# Minibinder design against a cupin type-2 domain protein

The target was the cupin type-2 domain-containing protein of Renibacterium salmoninarum.

Target sequence: MTIMRSKLTPHNAPPLHVHSNEDEFWVVLSGKVRFWVGGDSLETCTTHDAGPGAVVYGPRGVAHTFDTVTENSEVLIGNTPGGIEGYFTGLGAQEERRDEEHLDFSGQFGITIIGPAPDLHA

Starting binder sequence: GEFEILPNPGKLGEELTIEDAREALRQLDEFERRHPNLSPDIREFFRIAKEINEERLRELLAQ

The two are predicted to dock like this:
């Protein structure tokens, strides 16, 4: 699992995307973060807001993006192979082989951009 | 699978009440009980989230 501490700032949200090979977890450390989930465009997504101490679980195959609601936010972001079941069963053996090969290329396989980035501060 | 947000839906830290912090801790514990074999890295995420809520609870109770 890769864990990253990230500062979320205005105008820097990622585009709406889907992970094919990884689940994601977030912990909100400070600020307020809006998540768009489950749609094929920003307009069709359901939105959820999360504040400090919230855990957000984003399973693979579900489109999402996020943006800071406050002027800034801090989050921990973790990516893990195989989903929650993968934590229990070790499904990462197959993904580890393929991920190692593809990580040497560009580092980011299995992510499909399907829509624009939101901008709550536009 | 479904996208899940456990708990504190959109409140800033200073907006959290004693009830909010206690409910947050209950929901985080319940998730871990439903998933007894979470990896150490995922358990660390839950430990950090609980620590945030516990600190807020301690602050509120000290007022």
């Amino acid at each position: 699992m890769t864990i990253m501490r990230s500062k979320l700032t205005p105008h820097n949200a990622p585009p709406l995307h889907v992970h094919s090979n990884e689940d994601e977890f977030w912990v909100v450390l400070s600020g307020k973060v809006r998540f768009w989930v489950g749609g094929d465009s920003l307009e069709t997504c359901t939105t959820h807001d999360a504040g400090p101490g919230a855990v957000v679980y984003g399973p693979r195959g579900v489109a999402h993006t996020f943006d800071t609601v406050t002027e800034n936010s801090e989050v921990l972001i973790g990516n893990t192979p195989g989903g929650i079941e993968g934590y229990f069963t070790g499904l990462g053996a197959q993904e580890e082989r393929r991920d190692e090969e593809h990580l040497d290329f560009s580092g980011q396989f299995g992510i499909t951009i399907i829509g624009p980035a939101p901008d709550l501060h536009a | 699978g479904e996208f899940e947000i456990l708990p504190n839906p959109g409140k800033l830290g200073e907006e959290l009440t004693i009830e909010d912090a206690r409910e947050a801790l209950r929901q985080l514990d319940e998730f871990e009980r439903r998933h007894p074999n979470l990896s150490p890295d995922i358990r660390e995420f839950f430990r950090i989230a609980k620590e945030i809520n516990e600190e807020r609870l301690r602050e509120l109770l000290a007022q």

All structures and binding outcomes here were predicted by computation, and none was measured.

## The loops and the paired strand

The first variant changed N to I at position 37, a binder loop residue that lay against target F88. The mutation rendered the binder less potent in predicted binding. I37 kept no stable contact with the target, so its extra hydrophobic surface apparently found nothing to cover. The starting design was retained.

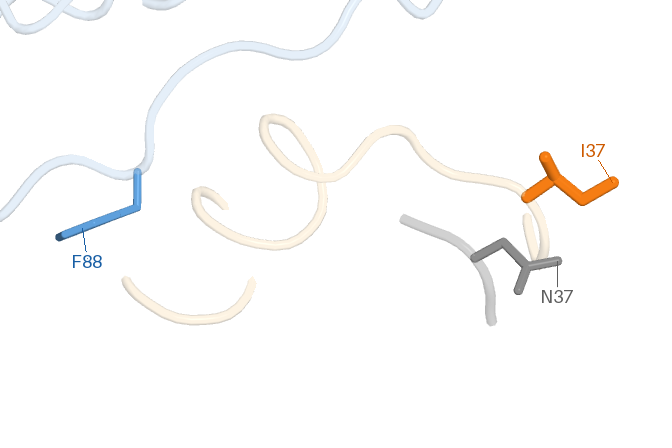
N to I at position 37 near target F88, with the old side chain gray, the new one orange and the target blue, as in all close-ups. Each close-up shows one of several predicted models, with close polar atoms joined by dashes; the text goes by what most predictions agree on, which may be fewer bonds.

The next variant combined E to Y at position 4 with K to T at position 11. Binder E4 paired its strand backbone with target Y57, while K11 grazed target K32, G51 and P52. According to the structural model, the pair decreased binding, and it was dropped. Y4 kept the backbone hydrogen bond and leaned on Y57, but the binder shifted, and its F45 lost target L76 and I77. Those losses may have outweighed gains elsewhere, though neither mutation could be singled out.

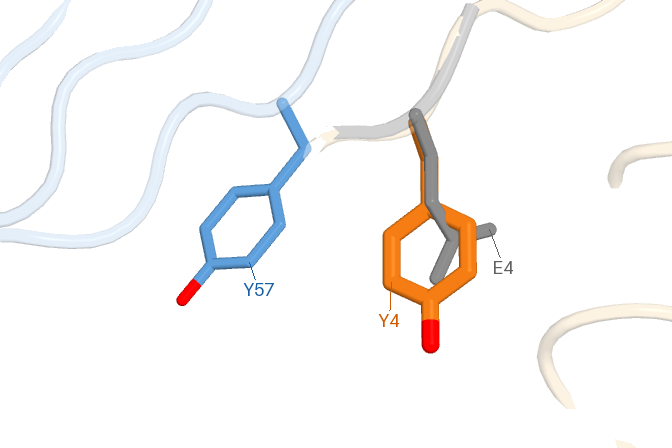
E to Y at position 4, beside target Y57.

F to L at position 3 altered a loop residue nestled among target W26, V37, V56, Y57, G58, P59, V62 and H64. Bearing this substitution, the binder was predicted to bind far less strongly, so F3 stayed. The variant could not be placed reliably on the target. Leucine probably lacked the broad, flat surface needed to anchor this end of the binder.

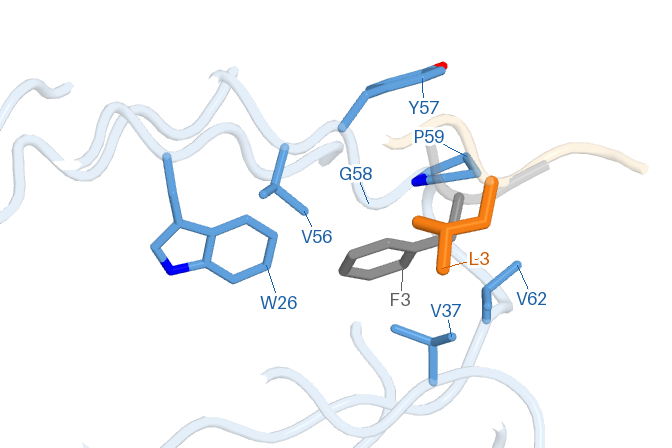
F to L at position 3, among target W26, V37, V56 to P59 and V62.

## The second helix and its neighbours

F to M at position 45 changed a residue of the second helix that rested on target M1, I3, F25, W26, V27, L76, I77 and G78. It yielded a binder modelled to grip the target far more firmly than the start, and this became the best design so far. M45 kept all those partners except M1, and binder F31 gained target F25. The flexible, still hydrophobic methionine may have fitted these strands better than a rigid ring, letting the first helix settle too.

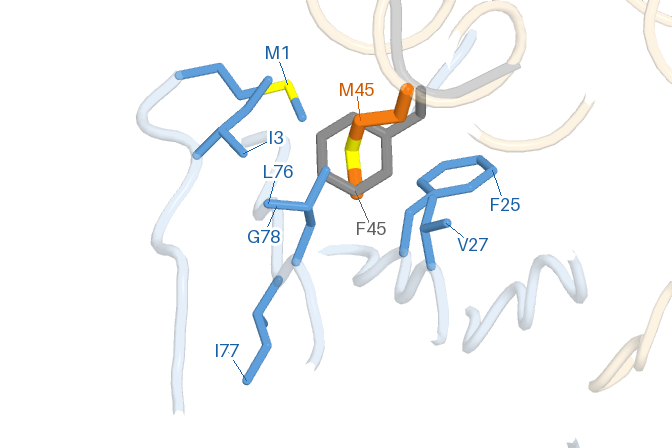
F to M at position 45, against target M1, I3, F25, V27 and L76 to G78.

S to I at position 39 came with M to F at position 45. Binder S39, in a loop, only brushed target M1 and I84, whereas M45 covered the hydrophobic patch around target F25 and V27. Carrying both, the binder was expected to attach far less firmly, and neither was kept. I39 merely skimmed target T80, I84 and G86, and F45 regained target M1. The returning ring was a likely contributor, but its share was not isolated.

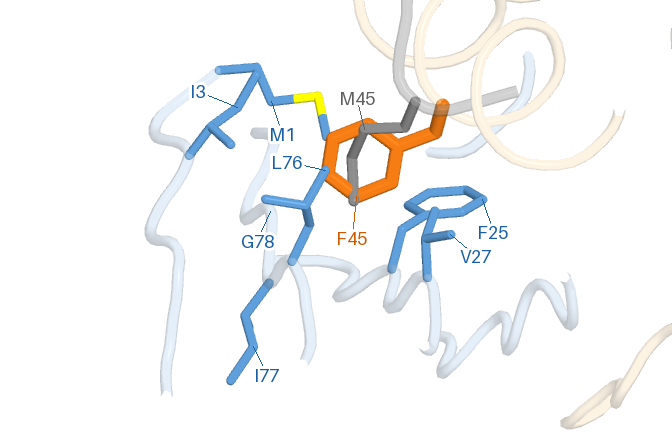
M to F at position 45, with target M1, I3, F25, V27 and L76 to G78.

## The strand and the flanking helices

Another variant made E to D at position 4 and R to E at position 34. Binder E4 by now both hydrogen-bonded to target Y57 and rested against it, while R34, in the first helix, lightly touched target E85. The mutations rendered the binder less potent in predicted binding and were discarded. D4 kept only the backbone bond, and E34 had no lasting contact. Aspartate's shorter reach or repulsion between E34 and target E85 could have been responsible.

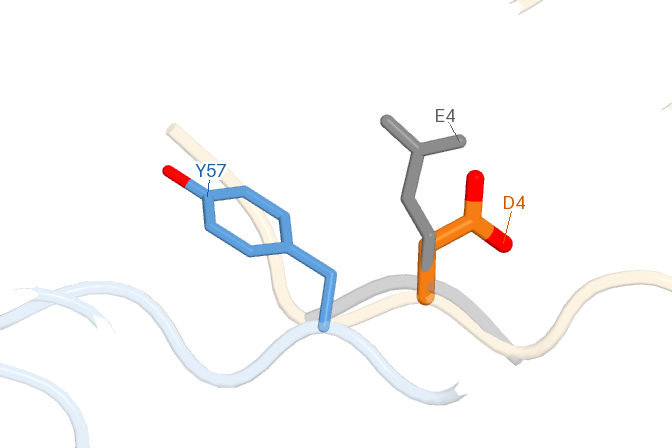
E to D at position 4, beside target Y57.

F to V at position 3 was paired with S to A at position 39. Binder F3 filled its site around target V37 and V56, and S39 lay at the edge of target M1 and I84. According to the model, binding decreased greatly, and the pair was set aside. A39 gained a backbone hydrogen bond with target I84, but V3 reached only target V37, and binder F31 lost target F25 and Y57. As with leucine, a smaller side chain seemed a poor substitute for the ring.

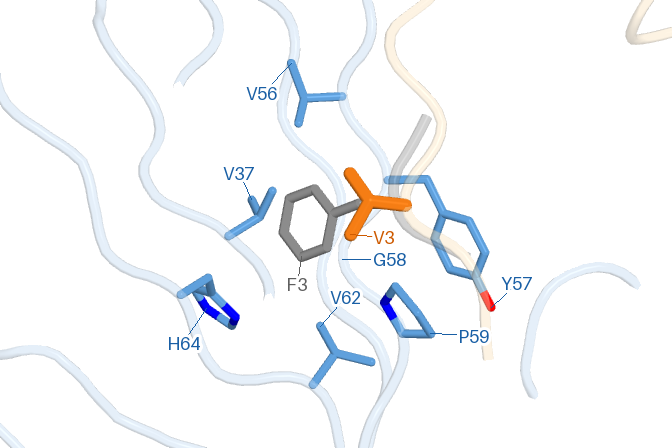
F to V at position 3, among target V37, V56 to P59, V62 and H64.

I to S at position 42 replaced a second-helix residue touching target M1, F25 and T80. With this substitution, the binder was predicted to bind far less strongly, and I42 was retained. S42 touched F25 alone, and nearby binder D41 and M45 lost target I3 and G78, respectively. A small polar group probably left this largely hydrophobic spot underfilled.

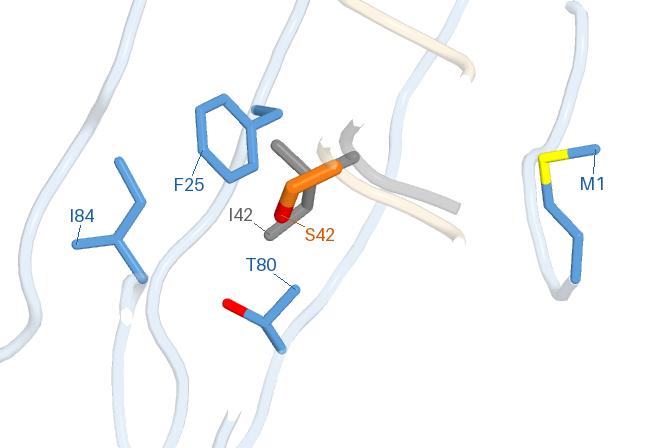
I to S at position 42, near target M1, F25, T80 and I84.

E to Y at position 4 was then combined with N to E at position 53. Binder E4 lay along target Y57, and N53, in the second helix, hydrogen-bonded to the backbone of target G53. This yielded a binder computed to grip less firmly than the best design so far, which stood. Y4 preserved the Y57 contacts, but E53 only grazed target P52 and G53, the binder shifted, and its F31 lost target F25 and Y57. Glutamate lacks asparagine's side-chain hydrogen bond donor, which may have mattered, although both variants with Y4 had shifted and fared worse.

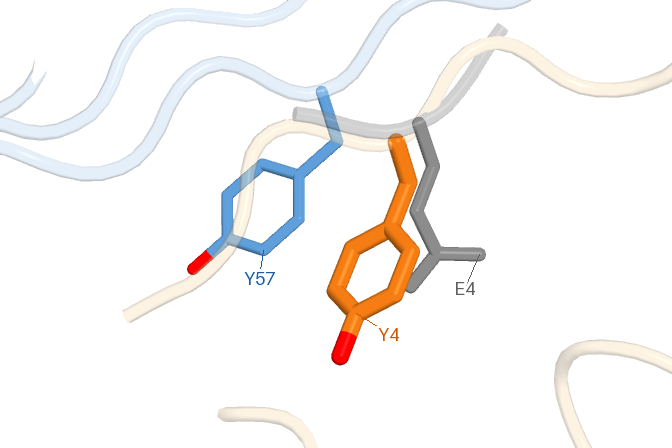
E to Y at position 4, next to target Y57.

I to V at position 5 shortened a strand residue lying against target H48 and V56. Carrying valine, the binder was expected to attach more firmly, and it became the best design so far. V5 kept both partners, and binder F3 gained target F35. Valine retains the branching that suits a strand, and its smaller size may have eased the fit.

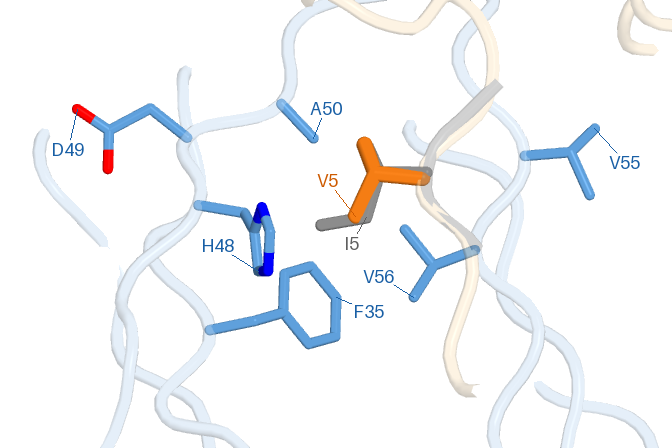
I to V at position 5, near target F35, H48 to A50, V55 and V56.

## The helical face

E to P at position 2 accompanied I to L at position 42. Binder E2 skimmed target Y57 and P59, while I42 now sat on target F25 and G78. The pair rendered the binder less potent in predicted binding and was not kept. P2 remained just as peripheral, L42 exchanged G78 for target M1, and binder E44 lost target I3. Side-chain shape at position 42 may have mattered, but so might proline's constraint on the backbone.

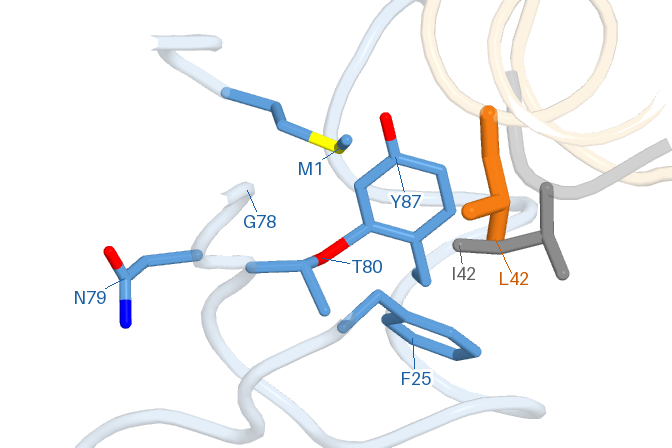
I to L at position 42, near target M1, F25, G78 to T80 and Y87.

I to M at position 52 changed a second-helix residue resting on target L29, P52 and G53. According to the structural model, binding was essentially unaffected, so I52 stayed. M52 met the same residues, suggesting that this site accepted either hydrophobic shape.

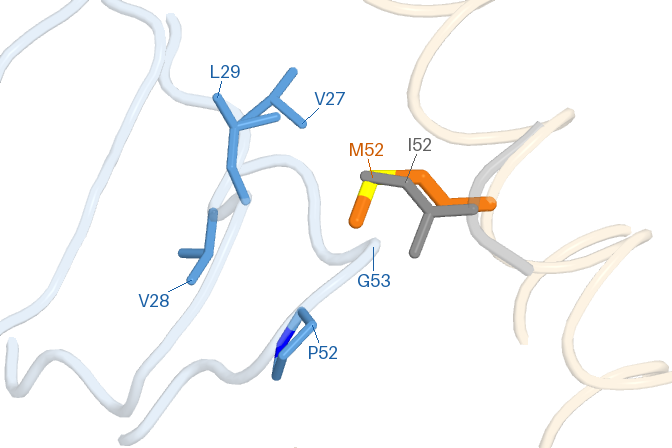
I to M at position 52, near target V27 to L29, P52 and G53.

M to F at position 45 was next made alone, where methionine lay across target I3, F25 to V27 and L76 to G78. Bearing phenylalanine, the binder was predicted to bind less strongly, and M45 was retained. F45 added target M1, but binder E44 and A49 lost target I3 and V27, respectively. Despite gains at binder V5 and L12, this fitted the idea that the ring hindered its helix from seating closely.

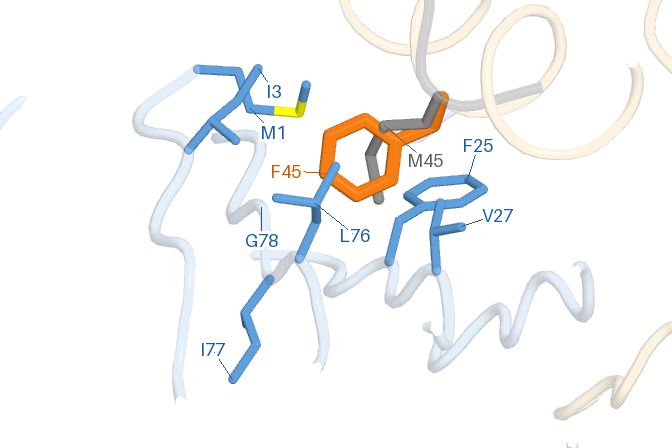
M to F at position 45, facing target M1, I3, F25, V27 and L76 to G78.

F to P at position 31 replaced a first-helix residue in contact with target F25 and Y57. It yielded a binder modelled to grip far less firmly, and it was discarded. P31 made no persistent contact, binder E4 and E44 lost packing, and M45 traded target I77 for M1. Proline both removed an aromatic surface and, lacking a backbone NH, probably disturbed the helix.

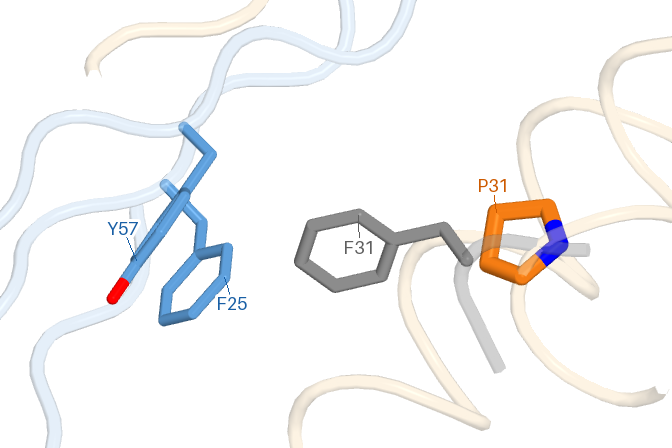
F to P at position 31, beside target F25 and Y57.

## Around the strand and its adjoining loop

P to G at position 7 was combined with P to K at position 9, both in the loop after the binder's strand. P7 rested on target A54, and P9 had no stable partner. Carrying the two mutations, the binder was expected to attach more firmly, making it the best design so far. G7 had no lasting contact and K9 only brushed target D49, A50 and G51, but binder V5 and L6 gained packing against target A50 and V55, respectively. Binder F3 gained target H48 while leaving W26, G58 and P59. A freer loop may have let the strand reseat, though neither mutation was tested alone.

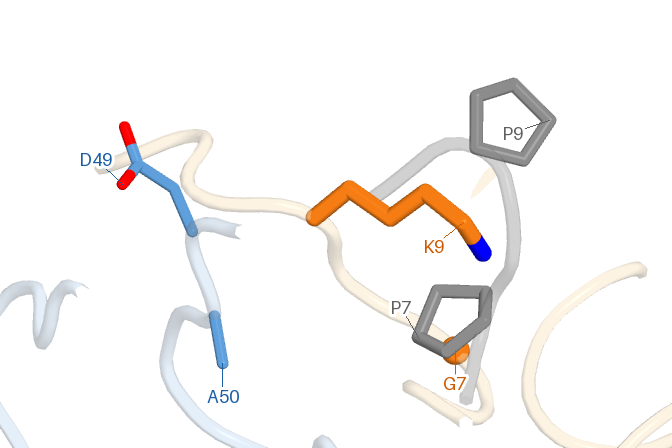
P to G at position 7 and P to K at position 9 near target D49 and A50, with the old binder laid onto the new pose.

E to V at position 4 changed a residue that at this stage held target Y57 only through its backbone. The mutation rendered the binder neither more nor less potent in predicted binding, and E4 stayed. V4 kept the bond and added packing against Y57, while binder F3 regained target G58 and F31 lost target I84. The backbone pairing seemed to matter more than the added contact.

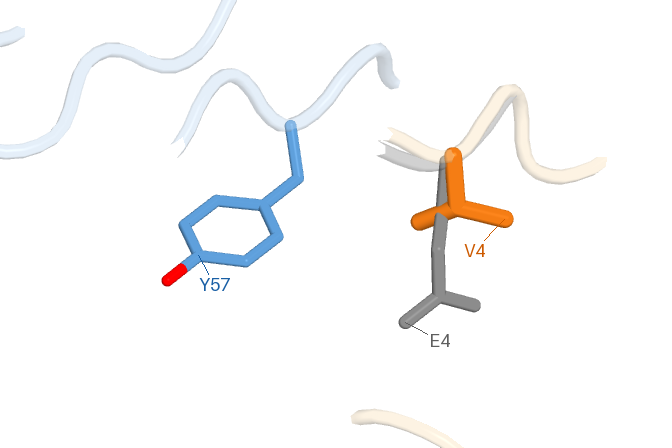
E to V at position 4, beside target Y57.

L to F at position 6 came with M to F at position 45. Binder L6 lay against target V55 and paired with its backbone, and M45 occupied the patch around target F25. According to the model, the combination greatly decreased binding, and it was dropped. F6 kept both V55 interactions and F45 again added target M1. Some contacts appeared elsewhere, but binder V5 lost target A50 and L12 lost target G31 and K32. F45 probably contributed, while the effect of F6 remained unresolved.

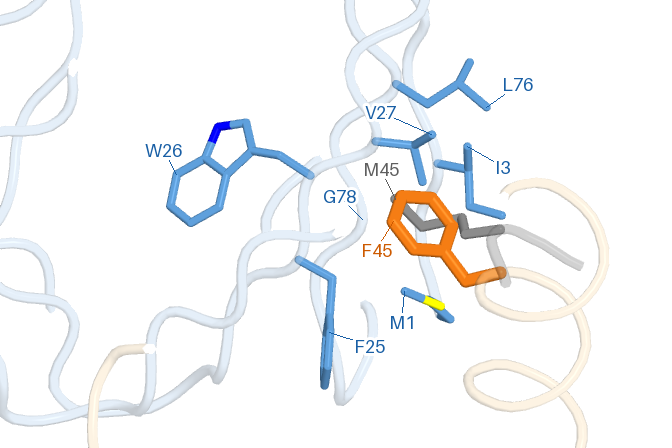
M to F at position 45, against target M1, I3, F25 to V27, L76 and G78.

L to K at position 28 altered a first-helix residue touching target V55. Bearing lysine, the binder was predicted to bind with about the same strength, so L28 was retained. K28 still touched V55, presumably through its hydrocarbon stem, and hydrogen-bonded to the backbone of target G53. Binder N53 lost its own bond to G53, so one interaction may simply have replaced the other.

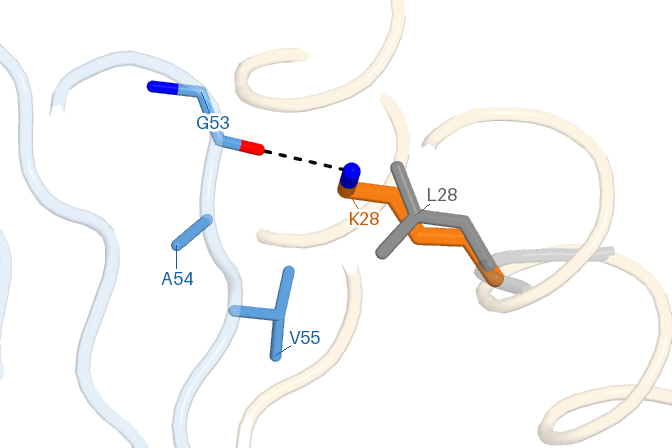
L to K at position 28, near target G53, A54 and V55.

## The whole interface

The best design overall carried I to V at position 5, P to G at position 7, P to K at position 9 and F to M at position 45. It was predicted to bind far more strongly than the start, with a confidently modelled interface.

Final binder sequence: GEFEVLGNKGKLGEELTIEDAREALRQLDEFERRHPNLSPDIREMFRIAKEINEERLRELLAQ

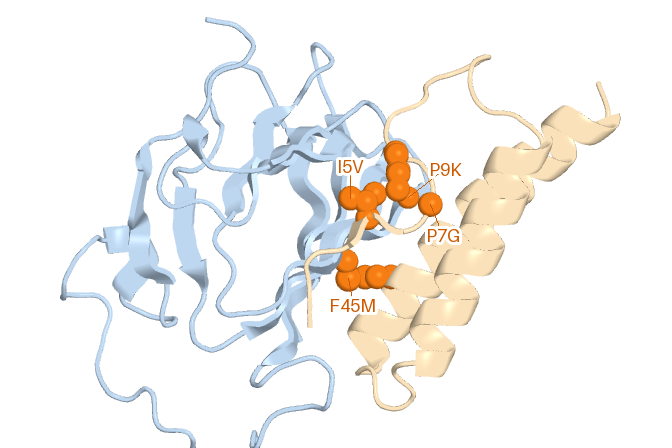
The final complex, with the target pale blue, the binder pale orange and the side chains that differ from the start as orange spheres.

The predictions favored a binder strand whose backbone at positions 4 and 6 paired with target Y57 and V55. Alongside it, they favored an aromatic F3 against target F35, V37, H48 and V56, and a compact valine at position 5. The following loop did better with glycine and lysine together replacing its prolines, and in the final design its N8 hydrogen-bonded to the backbone of target G51 and P52.

On the helices, the predictions favored hydrophobic side chains around target F25: aromatic F31, branched I42 and especially flexible M45, with the unvaried F46 alongside. Binder position 52 accepted isoleucine or methionine, position 28 leucine or lysine, and position 4 glutamate or valine. A hydrogen bond to the backbone of target G53 appeared worth keeping, although its value was never isolated.

The changes to avoid in the binder, by these predictions, were smaller aliphatic residues at position 3, proline at 31, isoleucine at 37, serine at 42 and phenylalanine at 45.